Side-chain replacements in a minibinder directed at a Bacteroidota polyketide cyclase/dehydrase

A surface rich in phenylalanine and leucine offers plenty of hydrophobic area to bury, but few polar groups to fix a partner's orientation. This is the problem posed by the site considered here, on a polyketide cyclase/dehydrase from Bacteroidota. All structures and binding outcomes are predictions, with no experimental data behind them.

The target sequence, possibly one domain of the protein, is: MKSINDNAPVKCSKTIAINASSEKVWAVMTNIDNWANWQTDISNPKLNGELKPETTFDWKTGGAKIHSTLHTVVPFKAFGWTGKTFGMFAIHNWTLTETKGQTQVSVNESMEGFFATLLKKSFNKNLEKGMQNWLNLLKAECEK

The starting 76-residue minibinder is: HEFTIDNEADLKVFVKEIARAAREEDYDTLRDLLRQARRRVREFKAAGDTSMLAAIVAMFAEILEDILAEHARRNQ

Co-folded model of the target and the binder:
């Protein structure tokens, strides 16, 4: 799995427990074309091929149009991509660990680039909020 | 100089001038750059523009405000 950049000016790591199997969480989390149905901050998601490493997808969040490339697709365990938007580069990594019908989901992101460095305080704050919201929405969708 | 702030490249040019003016303590230029940033923020708000460009311009307006407020405190 491609590691996040530990030296990036913008970083966030969060974990949530979801009362659903890793298979259920995986199906919801990786169904990129349907993200907008439950992740209300995302619009126009489009996977440009099969769900596997090197496949790209395009999506929008917070007014930013993002071009992403999958680097890791390990069913029920690990899902990761890189993203490029507005001169910034992000590494976004999800891991799943199931214990007796409950799935712990960990997400780690790093973001770097000219504006990430200059505005790191604001971007760190916004990333914290955005990632927490994403986890909460994923939990809600999986536990329906 | 009136800056165009319509895309990433435009914004980089604007920001490099902020950095130059801040480094050289050119407070007249910093005040003018703040005026321009504030105008652009108002235009984005009037248009309902919530793009990354709009967000970053607002962040730099706040930075300019902070720089000028600190200057004013030191030179009352």
């Amino acid at each position: 799995m491609k590691s996040i950049n530990d030296n990036a000016p913008v970083k966030c790591s969060k974990t949530i427990a979801i009362n659903a199997s890793s298979e259920k969480v995986w199906a919801v989390m990786t169904n990129i074309d349907n993200w907008a149905n439950w992740q209300t901050d995302i619009s126009n998601p489009k996977l440009n091929g099969e769900l596997k490493p090197e496949t790209t997808f395009d999506w929008k969040t917070g007014g930013a149009k993002i071009h992403s490339t999958l680097h890791t697709v390990v069913p029920f365990k690990a899902f990761g991509w890189t993203g490029k938007t507005f001169g910034m580069f992000a590494i976004h990594n999800w891991t799943l660990t199931e214990t007796k019908g409950q799935t712990q989901v960990s997400v780690n992101e790093s973001m770097e680039g000219f504006f990430a460095t200059l505005l790191k305080k604001s971007f760190n704050k916004n990333l914290e909020k955005g990632m927490q919201n994403w986890l909460n929405l994923l939990k809600a969708e999986c536990e329906k | 100089h009136e800056f165009t702030i319509d895309n990433e490249a435009d914004l980089k040019v604007f920001v490099k001038e902020i950095a130059r003016a801040a480094r050289e303590e050119d407070y007249d230029t910093l005040r003018d750059l703040l005026r321009q940033a504030r105008r652009r923020v108002r235009e984005f708000k009037a248009a309902g523009d919530t793009s990354m460009l709009a967000a970053i311009v607002a962040m730099f307006a706040e930075i300019l405000e902070d720089i000028l407020a600190e200057h004013a405190r030191r030179n009352q």

Helix 1 of the binder presents Glu8, Leu11, Lys12 and Val15 to a patch formed by target Phe86, Gly87, Phe114 and Phe115. Helix 3 presents Met52, Leu53, Ile56, Met59 and Phe60 to an overlapping patch that includes target Leu119 and Phe123. Each variant is made from and compared with the reference, the best design so far, which is initially the starting sequence.

In the L53D variant, predicted binding is far weaker than in the reference. Binder Leu53 rests against target Phe86, and with aspartate there the complex cannot be modelled reliably. A carboxylate is costly to strip of water, and an aromatic face probably offers it little in return.

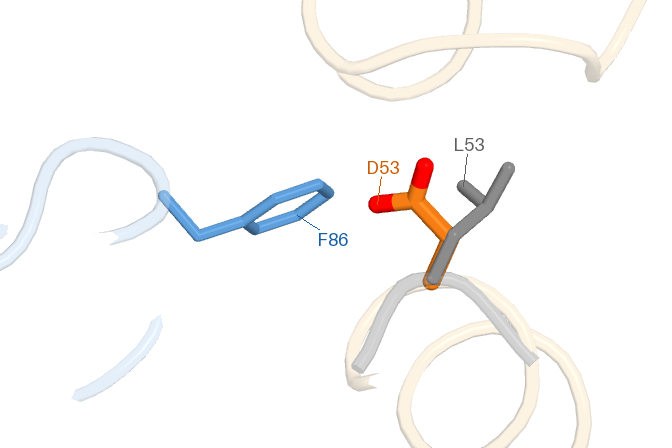
L53D beside target Phe86, overlaid on the reference pose, with the old side chain gray, the new one orange and the target blue. Each close-up shows one of several predicted models, with close polar atoms joined by dashes; only those that persist from model to model count as bonds in the text.

N7F+M52L amounts to a large downgrade in predicted binding. Binder Asn7, in a loop, only grazes target Phe86, whereas Met52 lies among target Ala64, Phe86, Met88 and Phe123. The variant has no dependable pose. Branched leucine may fit less well than flexible methionine, but the effects of the two replacements cannot be separated.

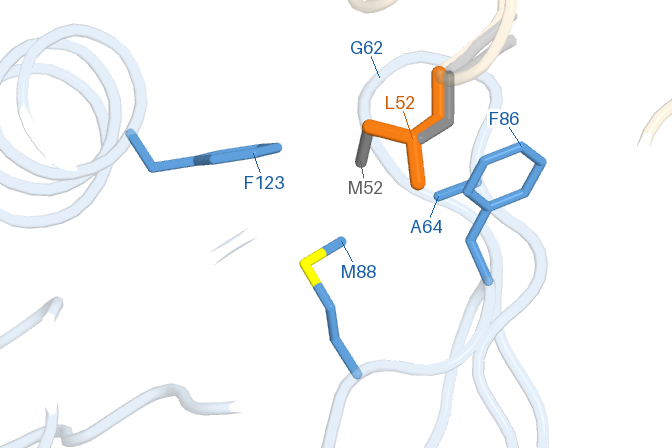
M52L overlaid on the reference pose, with target Ala64, Phe86, Met88 and Phe123.

Versus the reference, L11F is predicted to bind far worse. Binder Leu11 sits against target Phe86 and Phe115, and no convincing complex emerges after its replacement. Since phenylalanine is also hydrophobic, its bulk and rigidity are the likelier problem.

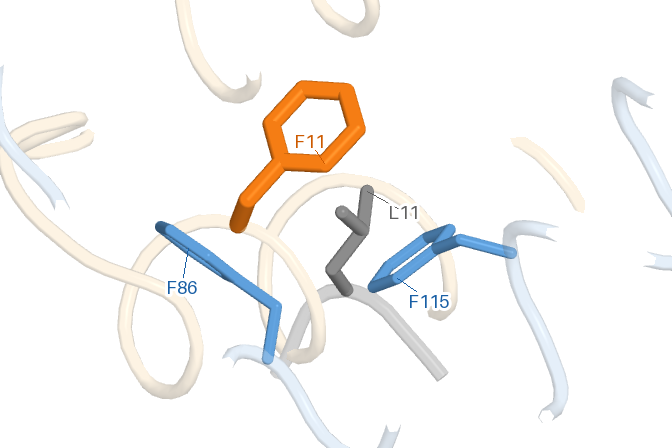
L11F with target Phe86 and Phe115.

When E8D modifies the binder, its computed affinity falls. Binder Glu8 lies along target Phe86 and hydrogen-bonds to the backbone of target Gly87. Aspartate keeps the charge and the ring contact but loses the hydrogen bond, presumably because it is one methylene shorter. Binder Met52 also loses contact with target Met88.

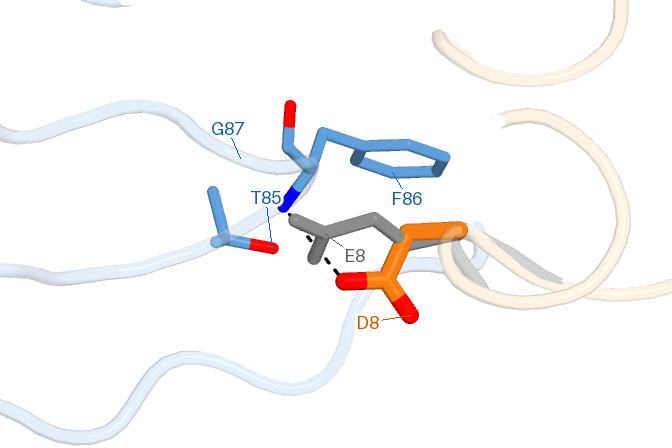
E8D with target Thr85, Phe86 and Gly87, the old binder overlaid on the new pose.

Applied to the reference, M59V strongly disfavors modelled binding. Binder Met59 reaches target Leu119 and Ser122, while the variant cannot be placed with confidence. Valine is shorter and, being beta-branched, less suited to a helix, and either property could contribute.

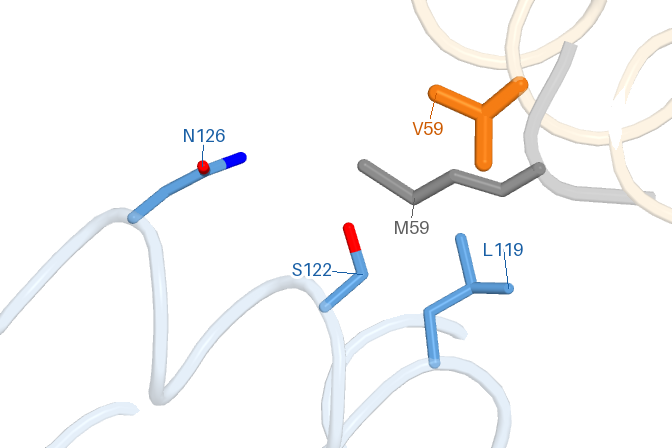
M59V with target Leu119, Ser122 and Asn126.

In the L53F variant, the predicted association is weaker than in the reference. An aromatic ring could in principle stack on target Phe86, the partner of binder Leu53, but no trustworthy pose supports this. The space may suit a smaller aliphatic group better.

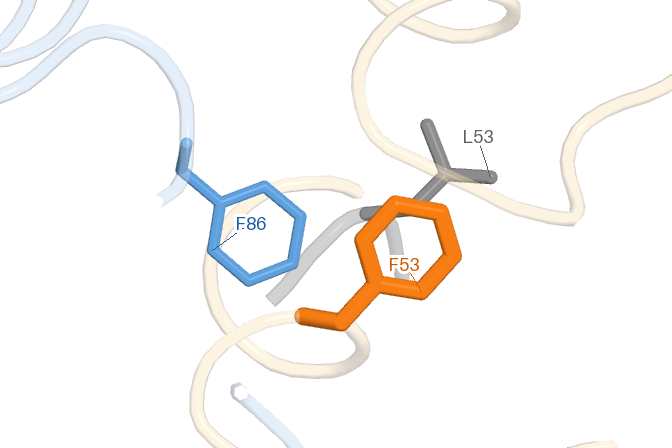
L53F with target Phe86.

E8M is a large downgrade to expected binding. Methionine cannot reproduce the hydrogen bond from binder Glu8 to target Gly87, and the binder's placement becomes uncertain. Together with E8D, this suggests that the polar contact helps locate helix 1.

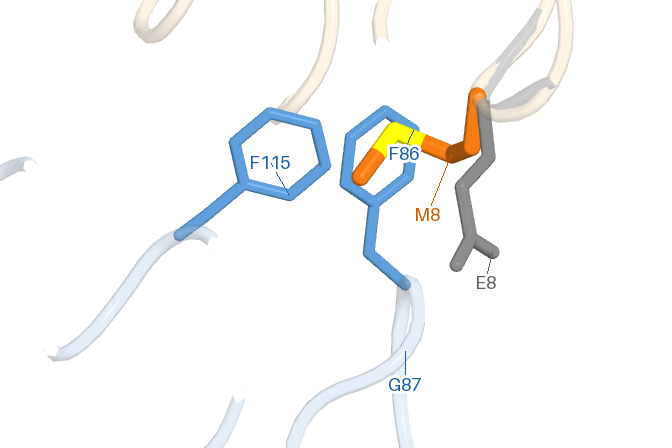
E8M overlaid on the reference pose, with target Phe86, Gly87 and Phe115.

Versus the reference, V15G is predicted to bind far better. Binder Val15 presses on target Phe114, whereas glycine only skims Phe114 and Leu118. Elsewhere, binder Lys16 gains contact with target Phe114 and binder Met59 with target Phe123, although binder Met52 loses target Met88. Removing the side chain plausibly lets the surfaces settle together, outweighing glycine's usual cost in a helix. This variant becomes the reference.

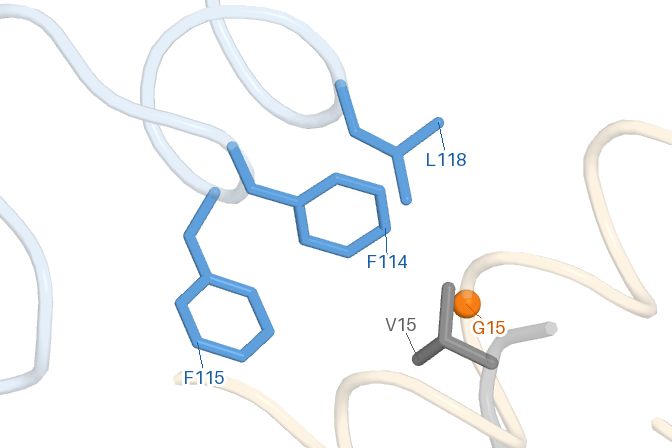
V15G with target Phe114, Phe115 and Leu118.

With I63L, the binder's computed affinity rises. Ile63, on binder helix 3, scarcely reaches target Leu118 and Leu119, while leucine nestles against both. Moving the branch one carbon outward appears to improve the fit, even though binder Met52 loses target Phe123 and binder Ile56 loses target Leu119. I63L is carried forward.

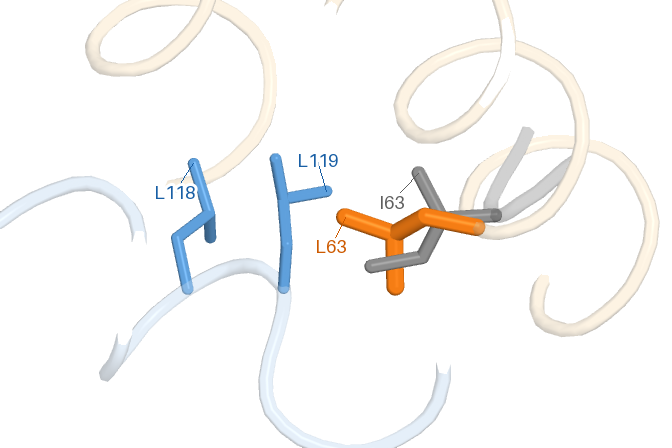
I63L with target Leu118 and Leu119.

Applied to the reference, L11A+E62M favors predicted binding. Binder Ala11 keeps contact with target Phe115 but gives up Phe86, and Met62 trades a hydrogen bond to target Ser122 for a glancing contact. Binder Leu53 now engages target Phe86, and binder Ile56 engages target Leu119 and Phe123, while binder Glu8 and Lys12 part from target Phe115. Less bulk at position 11 may let helix 3 seat better, but neither replacement is tested alone. Both enter the reference.

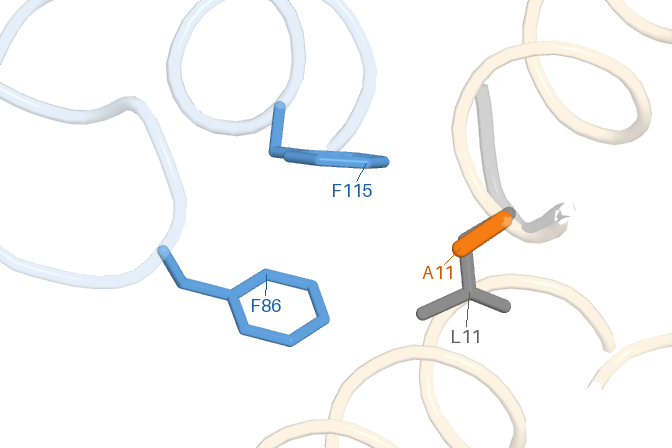
L11A with target Phe86 and Phe115.

In the L53V variant, modelled binding is about as strong as in the reference. Valine retains the contact with target Phe86, so a smaller aliphatic group seems sufficient. The reference keeps Leu53.

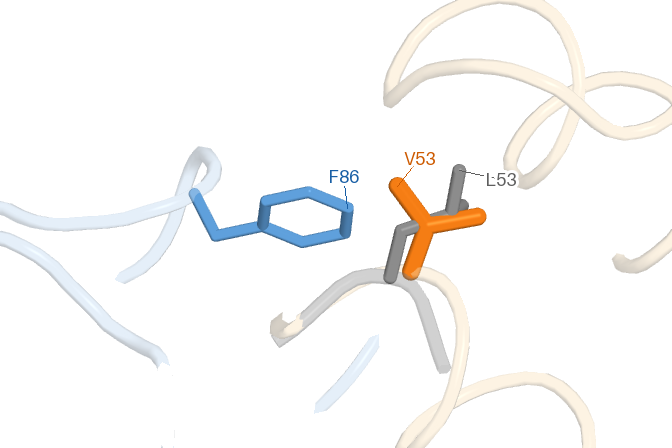
L53V with target Phe86.

K16G is an essentially neutral replacement for predicted binding. Most of the contact between binder Lys16 and target Phe114 disappears, which suggests that it contributes little and is unlikely to explain the benefit of V15G. Lys16 is retained.

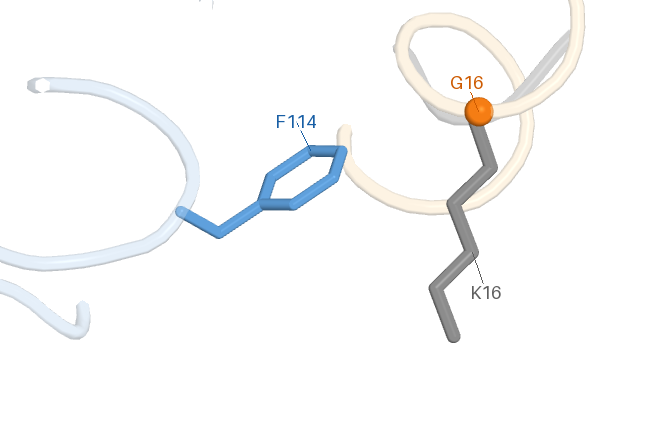
K16G with target Phe114.

Versus the reference, E8V+G15A is expected to bind far worse. No reliable pose is obtained. Valine cannot supply the side-chain hydrogen bond to target Gly87, and alanine restores some bulk near target Phe114 and Leu118. Other replacements of binder Glu8 are harmful alone, so the cost of Ala15, if any, is unknown.

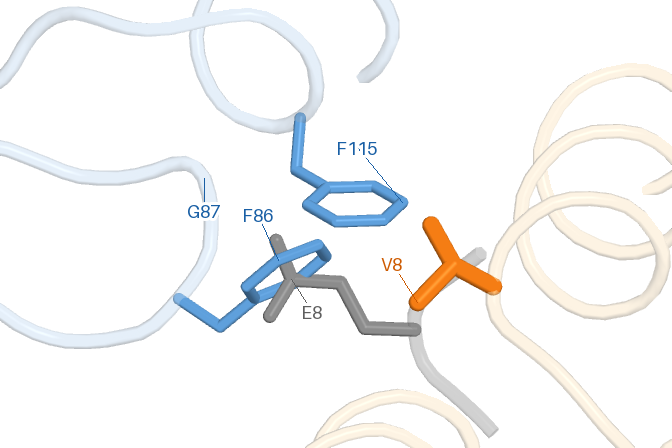
E8V with target Phe86, Gly87 and Phe115.

When M52F+M62E modifies the binder, its computed affinity holds roughly steady. Binder Phe52 keeps the backbone-to-backbone hydrogen bond with target Gly63 and the contacts with Ala64 and Phe86, and adds packing against target Gly63, Met88 and Phe123. Binder Glu62 recovers its hydrogen bond to target Ser122. These added contacts leave the lack of improvement unexplained, and neither replacement is kept.

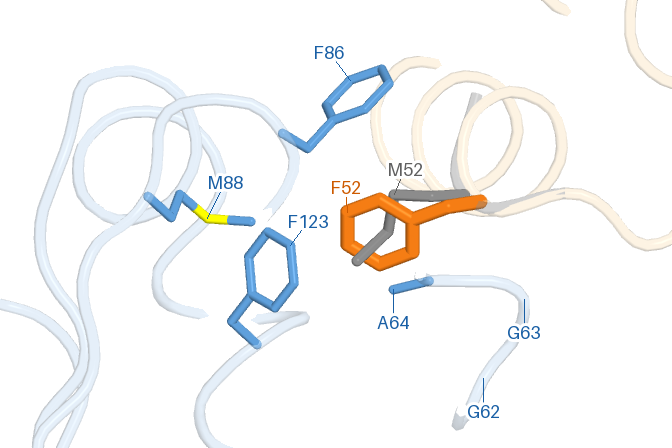
M52F with target Gly63, Ala64, Phe86, Met88 and Phe123.

Applied to the reference, L53Y disfavors predicted binding. Tyrosine still lies against target Phe86, so the contacts alone do not account for the decline. The result agrees with L53F in suggesting that a large ring fits binder position 53 less well than leucine or valine.

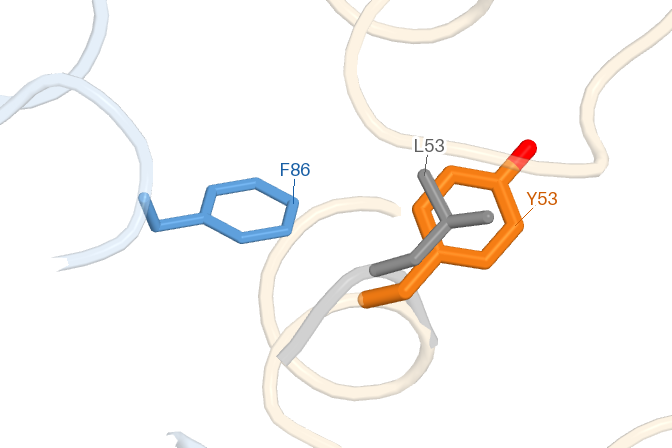
L53Y with target Phe86.

In the E8I+L63V variant, the modelled association is far weaker than in the reference. Binder Ile8 has no lasting contact with the target, and Val63 meets target Phe123 instead of Leu118 and Leu119. The binder shifts, bringing its Lys16 and Ala19 onto target Leu118 and its Ile18 onto target Leu119. Meanwhile, binder Ala11 leaves target Phe115, and binder Met52 loses target Ala64 and the hydrogen bond with Gly63. The two original side chains may help hold the binder in register, though their shares cannot be assigned.

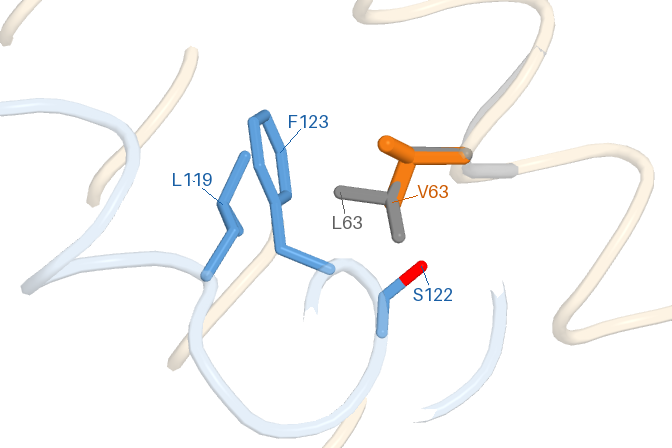
L63V with target Leu119, Ser122 and Phe123, the old binder overlaid on the new pose.

E8M, now made in the current reference, is a downgrade to predicted binding. Methionine contacts target Phe86 and Phe115, but the hydrogen bond to Gly87 is gone, and binder Met52, Leu53 and Ile56 all lose contact with target Phe86. Added hydrophobic contact apparently cannot compensate for these losses.

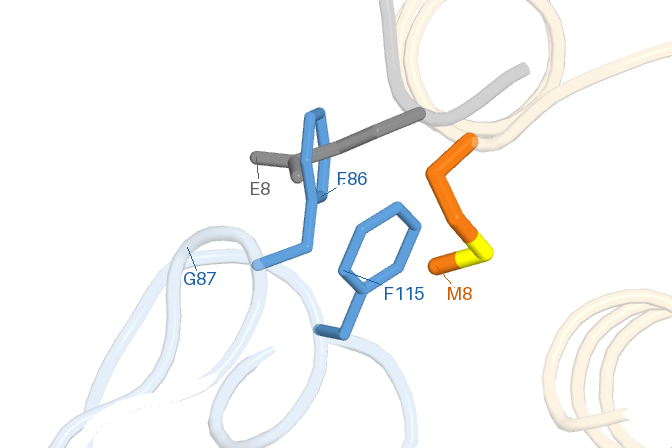
E8M with target Phe86, Gly87 and Phe115.

The highest-ranked design carries L11A+V15G+E62M+I63L. It has a confidently modelled interface and is predicted to bind far better than the start.

Its sequence is: HEFTIDNEADAKVFGKEIARAAREEDYDTLRDLLRQARRRVREFKAAGDTSMLAAIVAMFAMLLEDILAEHARRNQ

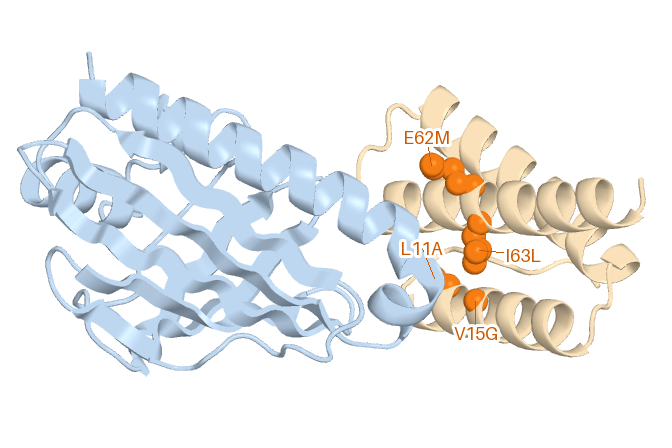
The final complex, with the target pale blue, the binder pale orange and side chains that differ from the start as orange spheres.

For this target, the predictions favor a hydrophobic face on binder helix 3, where Met52, Leu53, Ile56, Met59, Phe60 and Leu63 cover target Phe86, Phe115, Leu118, Leu119 and Phe123. Binder position 53 suits leucine or valine, position 59 prefers methionine to valine, and position 63 prefers leucine to isoleucine. Position 52 accepts methionine or, at least alongside Glu62, phenylalanine. Ile56 and Phe60 are not varied, nor is binder Asp66, which forms a salt bridge with target Lys121, so their importance is inferred from contacts alone.

On binder helix 1, the predictions favor glutamate at position 8, reaching the backbone of target Gly87, and little bulk opposite target Phe114 and Phe115: glycine at position 15 and, on evidence shared with E62M, alanine at position 11. They argue against shortening Glu8 or making it nonpolar, placing aromatic rings at positions 11 or 53, and putting aspartate at position 53.